The target is the molybdopterin synthase sulfur carrier subunit from Chitinophaga: MPLTILCFGPVATITQQPRFEWPHAQDTASLQAALETRYPALQHTTYRMAVNKCLHNGVQSLEDGAEIALLPPFSGG

The starting binder is a 116-residue nanobody (VHH): EVQLVESGGGLVQAGGSLRLFCAASGFTISGLRMAWLRQAPGKRREWVALIIDEENSFYADSVKDRFTISRDNAKNTVSLQMNSLKPEDTAIYFCARLPDFRVDLWGQGTQVTVSS

Computed backbone of the complex, before any changes:
């Protein structure tokens, strides 16, 4: 099953799609590299990945059909 | 004047549940990104949950599947349902508004204490 990519904030502007499918990626690092190859502007944009609504530290393996949200960083101030 | 006021904190035993509320005044929360953050003694404030819209809510790994953020537009409130509470959840919980994924308004916080 393909991954679902959700884009928020500046990321959505770069991809011009708030939601799209992606064929496969083994983990979040591989997905990040593939997305940044397809959308080079992401290389200069700070964002985080949430896997199935959960933000993790570090690299996470991805299951079939996972939902990945690309979120701008958010801070307390 | 705009403000956020948290309520619902208290003392609860481990494994228990608690529901926090955040009342907004001076502005309407509908369509705004809102969050809950917490600060344990001696620790930095950390985010807990974020709600963007009805279908897009996100959680810190430490609270996934135990906490649920929700919004009641009619009452102009955001809430945090906290289940399966652990002593590590002991903190002051703050409600926040994030118009551009950056907090521009905080509440004063509500204390949650989870006893073992």

The site spans the target's strand residues F8, A50, A69 and L71, its K53 to H56 loop, and its tail from P72 to G76. In the binder's CDR2, F58 lies across the strand residues and Y59 pairs its backbone with the loop. Binder W47, L50 and L98 gather around target F74, while F101 in CDR3 reaches from target F8 to the tail. Numbering is sequential along each chain and follows no antibody scheme.

All structures and binding outcomes here are computed rather than measured. Each step mutates the incumbent, the best design so far, and is compared with it.

Step 1. In the presence of L50H+E55T+Y59D, predicted binding appears greatly diminished. In the incumbent's CDR2, L50 rests on target F74, E55 makes a backbone hydrogen bond to target K53, and Y59 pairs with the backbone of target K53 and L55. The variant cannot be placed reliably, so its contacts are unknown. A polar histidine may suit the F74 ring poorly, but no single mutation can be blamed.

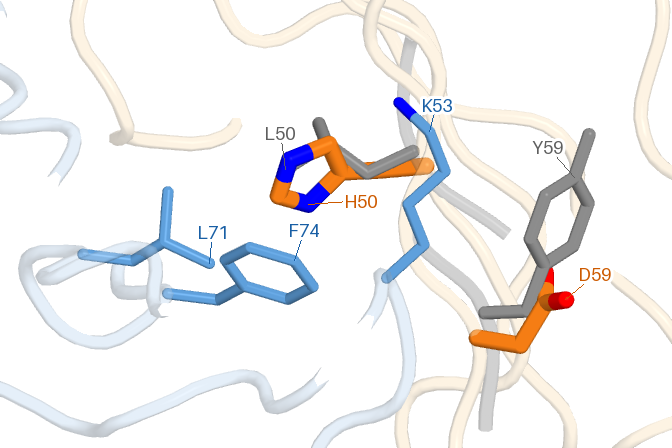
Binder Y59D and L50H with target K53, L71 and F74, with old side chains in gray, new ones in orange and target residues in blue. These views use one predicted model apiece and draw its polar contacts as dashes; a bond that most other predictions lack is treated as absent in the text.

Step 2. N56M+F101I in the binder is predicted to weaken binding sharply. N56 in CDR2 and F101 in CDR3 both start against target F8, and F101 also covers G9, P72 and F74. No dependable model of the new complex emerges. Isoleucine is hydrophobic but lacks a flat ring, which may matter on this surface, although N56M could also contribute.

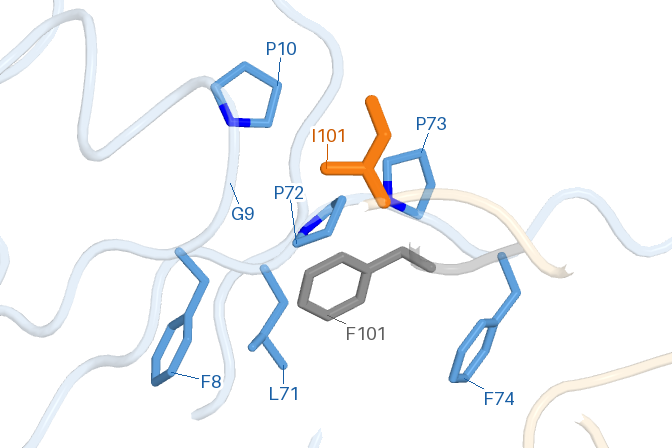
Binder F101I with target F8 to P10 and L71 to F74.

Step 3. The mutations are E55D+F58M, and predicted affinity worsens. Binder F58 contacts target F8, A50, K53, A69 and L71, whereas M58 keeps only K53 and A69. Nearby in CDR2, D55 merely grazes target K53, without the backbone hydrogen bond of E55. The lost aromatic coverage is a plausible cause, though the two effects are not separated.

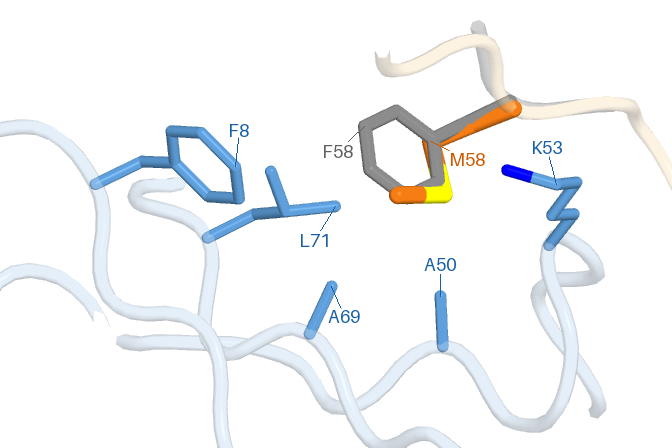
Binder F58M with target F8, A50, K53, A69 and L71.

Step 4. With L50R+I52T+F58V, the binder's modelled hold is far looser. These CDR2 positions supply hydrophobic contact in the incumbent: L50 with target F74, I52 with F8, and F58 across the strands. The variant has no trustworthy placement. Adding charge and polarity while shrinking the ring to a valine probably removes too much nonpolar surface at once.

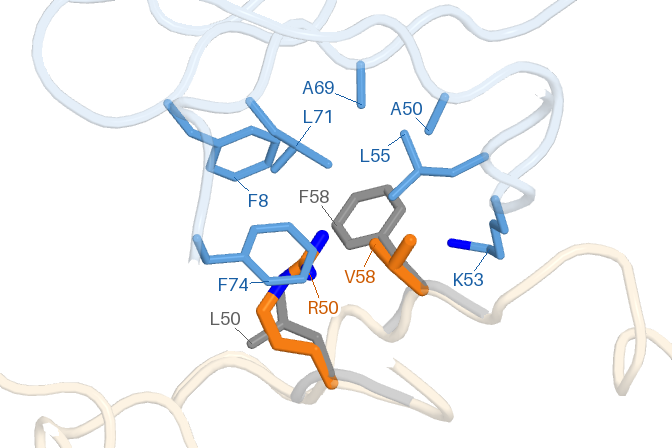
Binder F58V and L50R, laid onto the earlier design's pose, with target residues including F8, L71 and F74.

Step 5. After R33M, predicted affinity stands above that of the incumbent. Neither arginine nor methionine at this CDR1 position touches the target consistently, though binder D61 gains a contact with target H56. The mutation removes a positive charge, but the contacts at position 33 do not explain the benefit. R33M is carried forward.

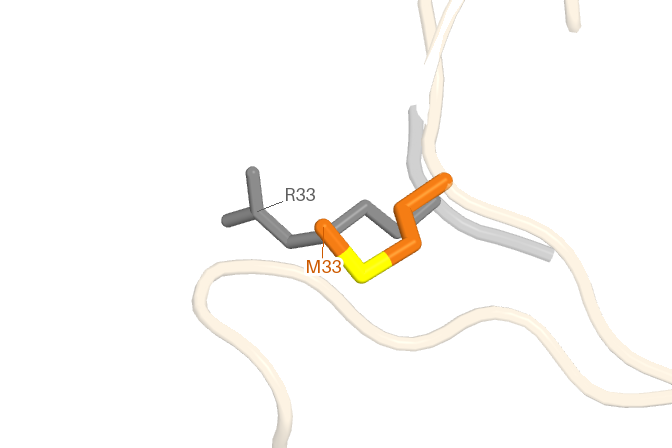
Binder R33M, with no target residue close enough to be drawn.

Step 6. In the presence of Y59R+L98D, computed binding appears much diminished. R59 in CDR2 keeps the backbone pairing with target K53 and L55, and binder E55 regains its backbone hydrogen bond to K53. In CDR3, however, D98 loses the contact that leucine makes with target F74. This makes L98D the likelier cause, since a short, charged side chain is a poor partner for a phenyl ring, but it is not tested alone.

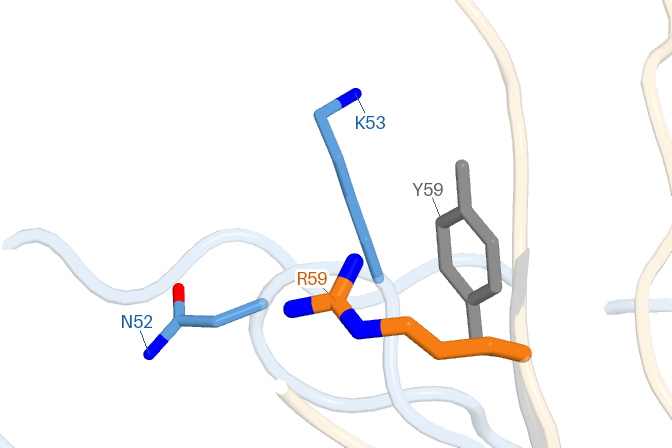
Binder Y59R with target N52 and K53.

Step 7. F58L+R102Y in the binder weakens predicted binding. L58 still meets target A50, K53 and L71 but no longer reaches F8 or A69, and binder D61 loses target H56. Position 102 in CDR3 only brushes target S75 with either side chain. As with methionine in step 3, a nonaromatic residue at 58 covers less of the strands, which probably accounts for the decline.

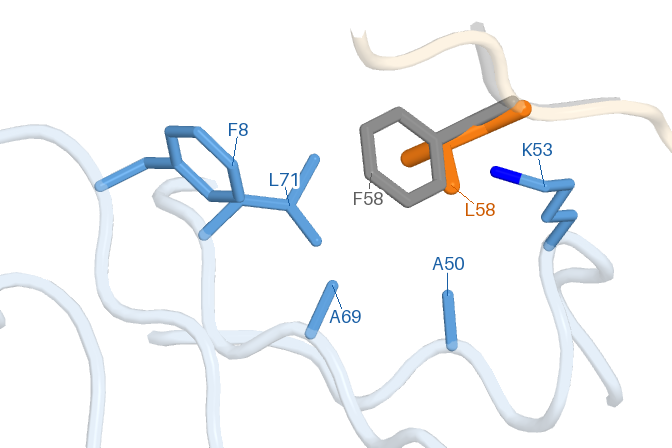
Binder F58L with target F8, A50, K53, A69 and L71.

Step 8. The mutations are L50I+E55Y, and predicted affinity is roughly maintained. I50 lies against target F74 as leucine does, and Y55, like the glutamate, hardly engages target K53. Binder L98 loses its contact with F74 at no evident net cost. Both CDR2 mutations seem tolerated in combination, but the incumbent stays.

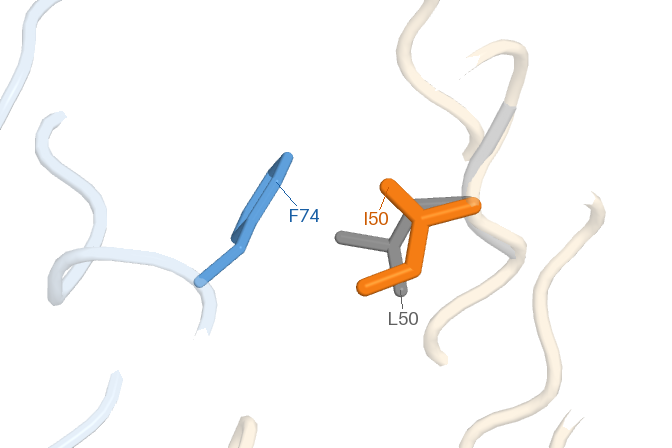
Binder L50I with target F74.

Step 9. With L50R alone, the modelled hold is neither clearly tighter nor looser. R50 still lies on target F74, presumably through its aliphatic stem, though its charge comes close to that of target R48. Elsewhere, binder I52 gains target F74 and V103 pairs with the backbone of S75, while binder D61 loses its backbone bond to L55 and F101 loses F8. These shifts may cancel. The incumbent stays, and L50R by itself seems insufficient to explain step 4.

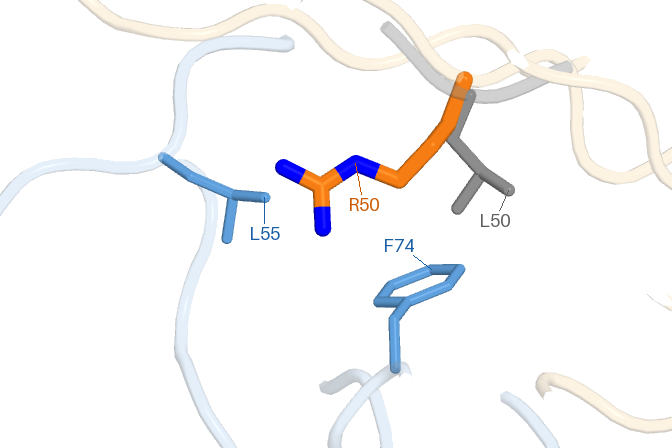
Binder L50R with target L55 and F74.

Step 10. After V103L, expected affinity stands about level with that of the incumbent. V103 in CDR3 only skims target S75 and G76, and L103 skims S75. Binder E55 gains a backbone hydrogen bond to target K53 as D61 loses target H56. The larger side chain appears to find nothing more to hold on the tail, and it is not kept.

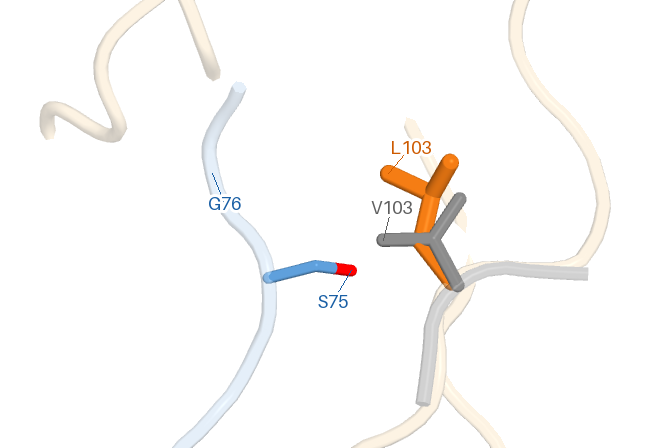
Binder V103L with target S75 and G76.

Step 11. In the presence of F101W+V103A, predicted binding appears enhanced. W101 keeps the phenylalanine's contacts with target F8, L71, P72 and F74 and adds a backbone hydrogen bond with S75. A103 also pairs with the S75 backbone and settles against G76, where valine makes only glancing contact. A broader ring and a smaller neighbour may let CDR3 lie closer along the tail. The mutations share the credit, and both are carried forward.

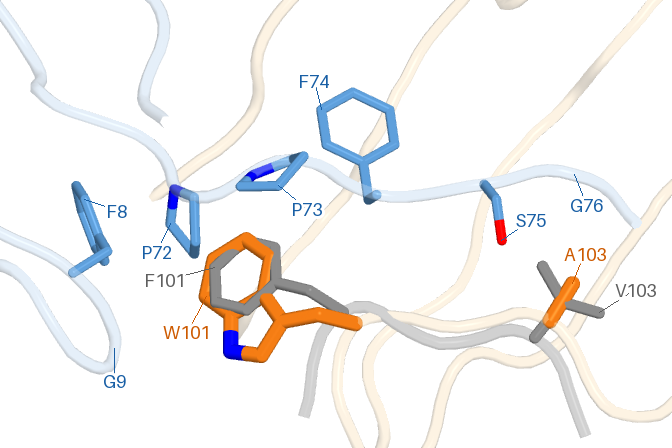
Binder F101W and V103A with target F8, G9 and P72 to G76.

Step 12. S57I+W101F+A103V in the binder is predicted to weaken binding. This reverses step 11 and adds a CDR2 mutation at a position that scarcely meets target K53 before or after. Positions 101 and 103 keep their packing but lose their backbone bonds with target S75. New contacts from binder E55 to target K53 and from binder W106 to target G76 apparently do not compensate. The result supports the W101 and A103 pair, although S57I may play a part.

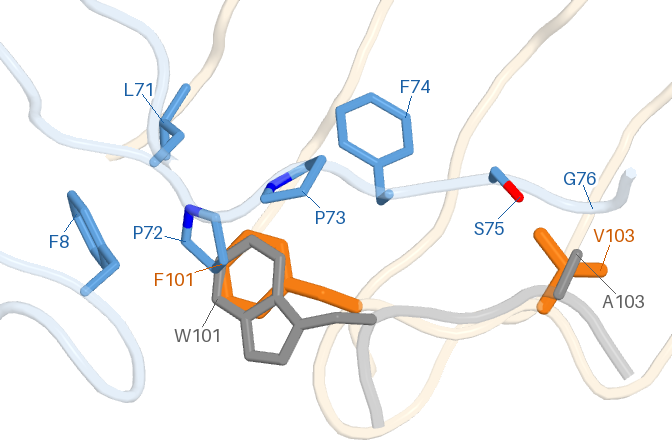
Binder W101F and A103V with target F8 and L71 to G76.

Step 13. The mutation is N56L, and computed affinity worsens. Both side chains at this CDR2 position rest on target F8, but in the variant binder W101 loses its backbone bond with target S75. Asparagine may support a loop shape that leucine does not, with consequences across the interface. A more hydrophobic residue is not automatically a better neighbour for an aromatic ring.

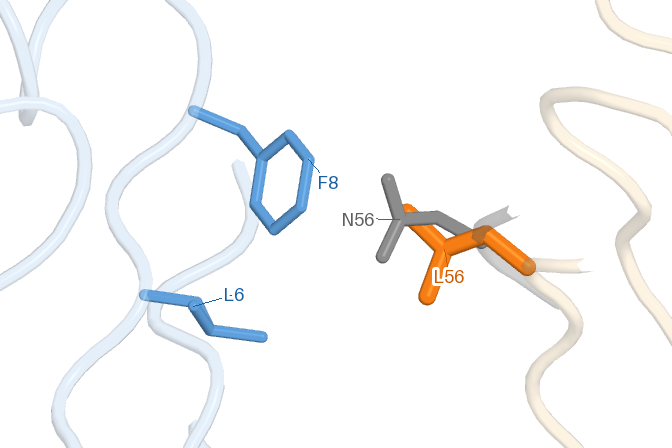
Binder N56L with target L6 and F8.

Step 14. With M34I+I52V+R102E, the predicted hold is tighter. Position 34 in CDR1 has no stable target contact either way, V52 in CDR2 keeps the contact with target F8, and E102 in CDR3 gives up a marginal one with S75. These local changes explain little. In the new model, however, binder M33 meets target F8 and P72. Binder W101 also leaves F74 and S75 to reach G9, P10 and V11, and hydrogen bonds to the backbone of T46. The gain may come from this reseating, which cannot be assigned to one mutation. All three are carried forward.

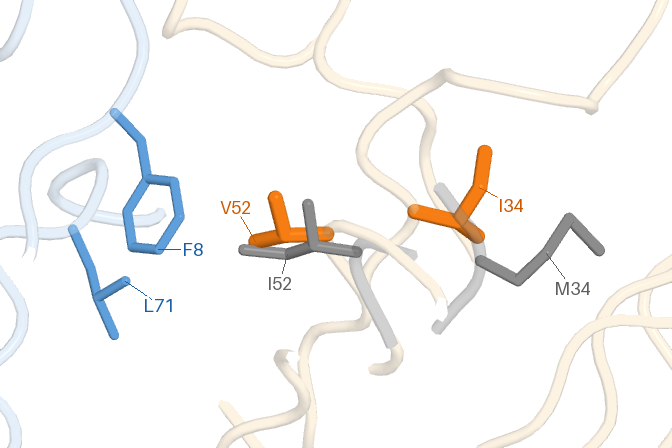
Binder I52V and M34I with target F8 and L71.

Step 15. After M33Y+F58L+W101V, predicted affinity stands far below that of the incumbent. All three original side chains touch target F8, and F58 and W101 also share L71. The variant yields no reliable arrangement with the target. Removing both rings probably strips the centre of the interface, while the effect of tyrosine at 33 remains unknown.

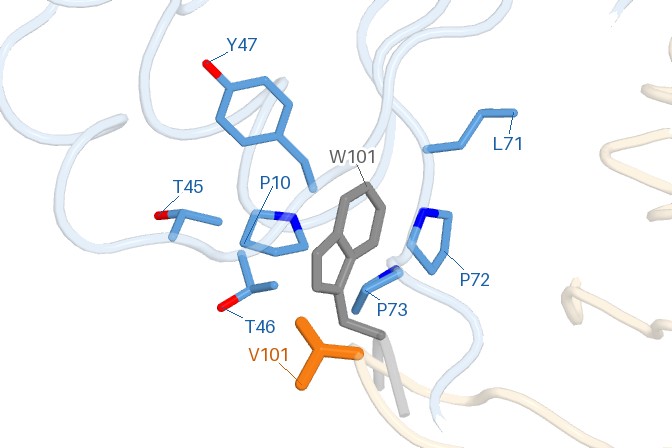
Binder W101V, laid onto the earlier design's pose, with target P10, T45 to Y47 and L71 to P73.

Step 16. In the presence of W101M, modelled binding appears severely diminished. M101 retains target G9 and P72 but loses F8, P10, V11 and L71, along with the hydrogen bond to T46. This single mutation shows how much depends on position 101. A slender, flexible methionine seems unable to replace the indole's broad face, and it has no side-chain NH to donate.

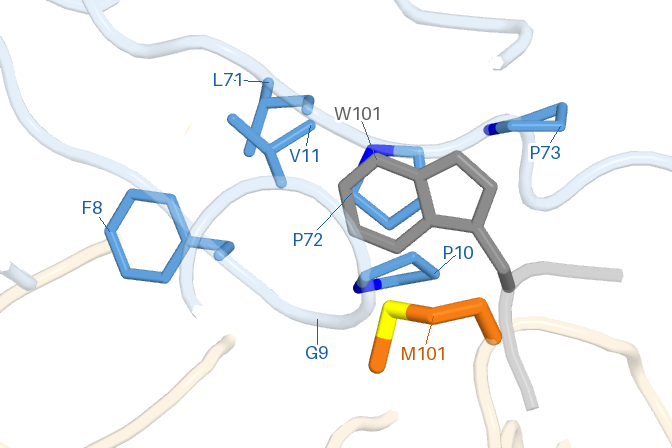
Binder W101M with target F8 to V11 and L71 to P73.

Step 17. W101F in the binder weakens predicted binding. F101 keeps target F8, L71 and P72, and picks up F74 and a backbone bond with S75, while binder L37 gains target G76. The contacts with target G9, P10 and V11 and the hydrogen bond to T46 are lost. The drop is smaller than with methionine, suggesting that an aromatic ring does part of the job and that tryptophan's size and NH add to it. The incumbent stays.

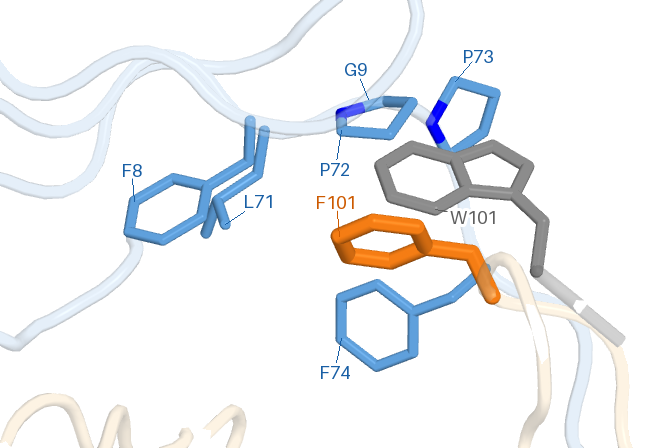
Binder W101F, with the old binder laid onto the new pose, beside target F8, G9 and L71 to F74.

The best design is that of step 14, which carries R33M+M34I+I52V+F101W+R102E+V103A. Its interface is modelled with confidence, and it is predicted to bind far better than the start.

Its sequence is: EVQLVESGGGLVQAGGSLRLFCAASGFTISGLMIAWLRQAPGKRREWVALIVDEENSFYADSVKDRFTISRDNAKNTVSLQMNSLKPEDTAIYFCARLPDWEADLWGQGTQVTVSS

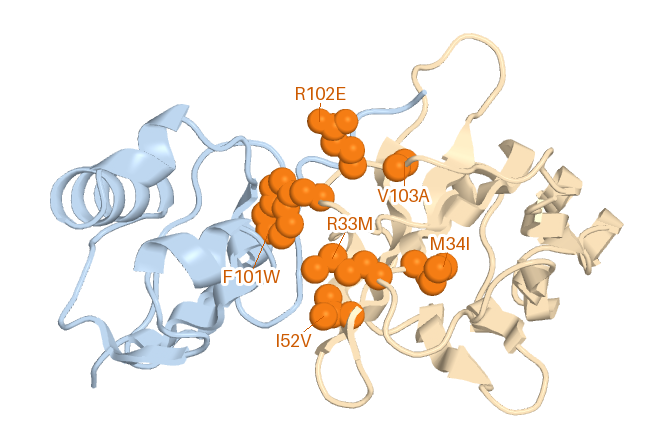
The final complex, with the target in pale blue, the binder in pale orange and side chains that differ from the start as orange spheres.

The predictions favor a binder that covers the hydrophobic surface around target F8 and L71 with aromatic side chains. At binder position 101, tryptophan does best, followed by phenylalanine and then methionine. At 58, phenylalanine covers the strands most fully, and every variant replacing it fares worse, though always with other mutations present. Binder M33, V52 and N56 complete the surroundings of target F8, with methionine preferred to arginine at 33 and asparagine to leucine at 56.

Around that centre, the favored design sets nonpolar A35, W47, L50 and L98 against target F74, with position 50 also tolerating isoleucine or arginine. It holds the target's K53 to H56 loop through the backbones of Y59 and D61, supported by packing from D61 and K64. Alanine at 103 is favored together with W101, and I34, V52 and E102 are supported only as a set. The predictions argue against nonaromatic residues at 58 or 101, leucine at 56, probably aspartate at 98, and replacing several central hydrophobic contacts at once.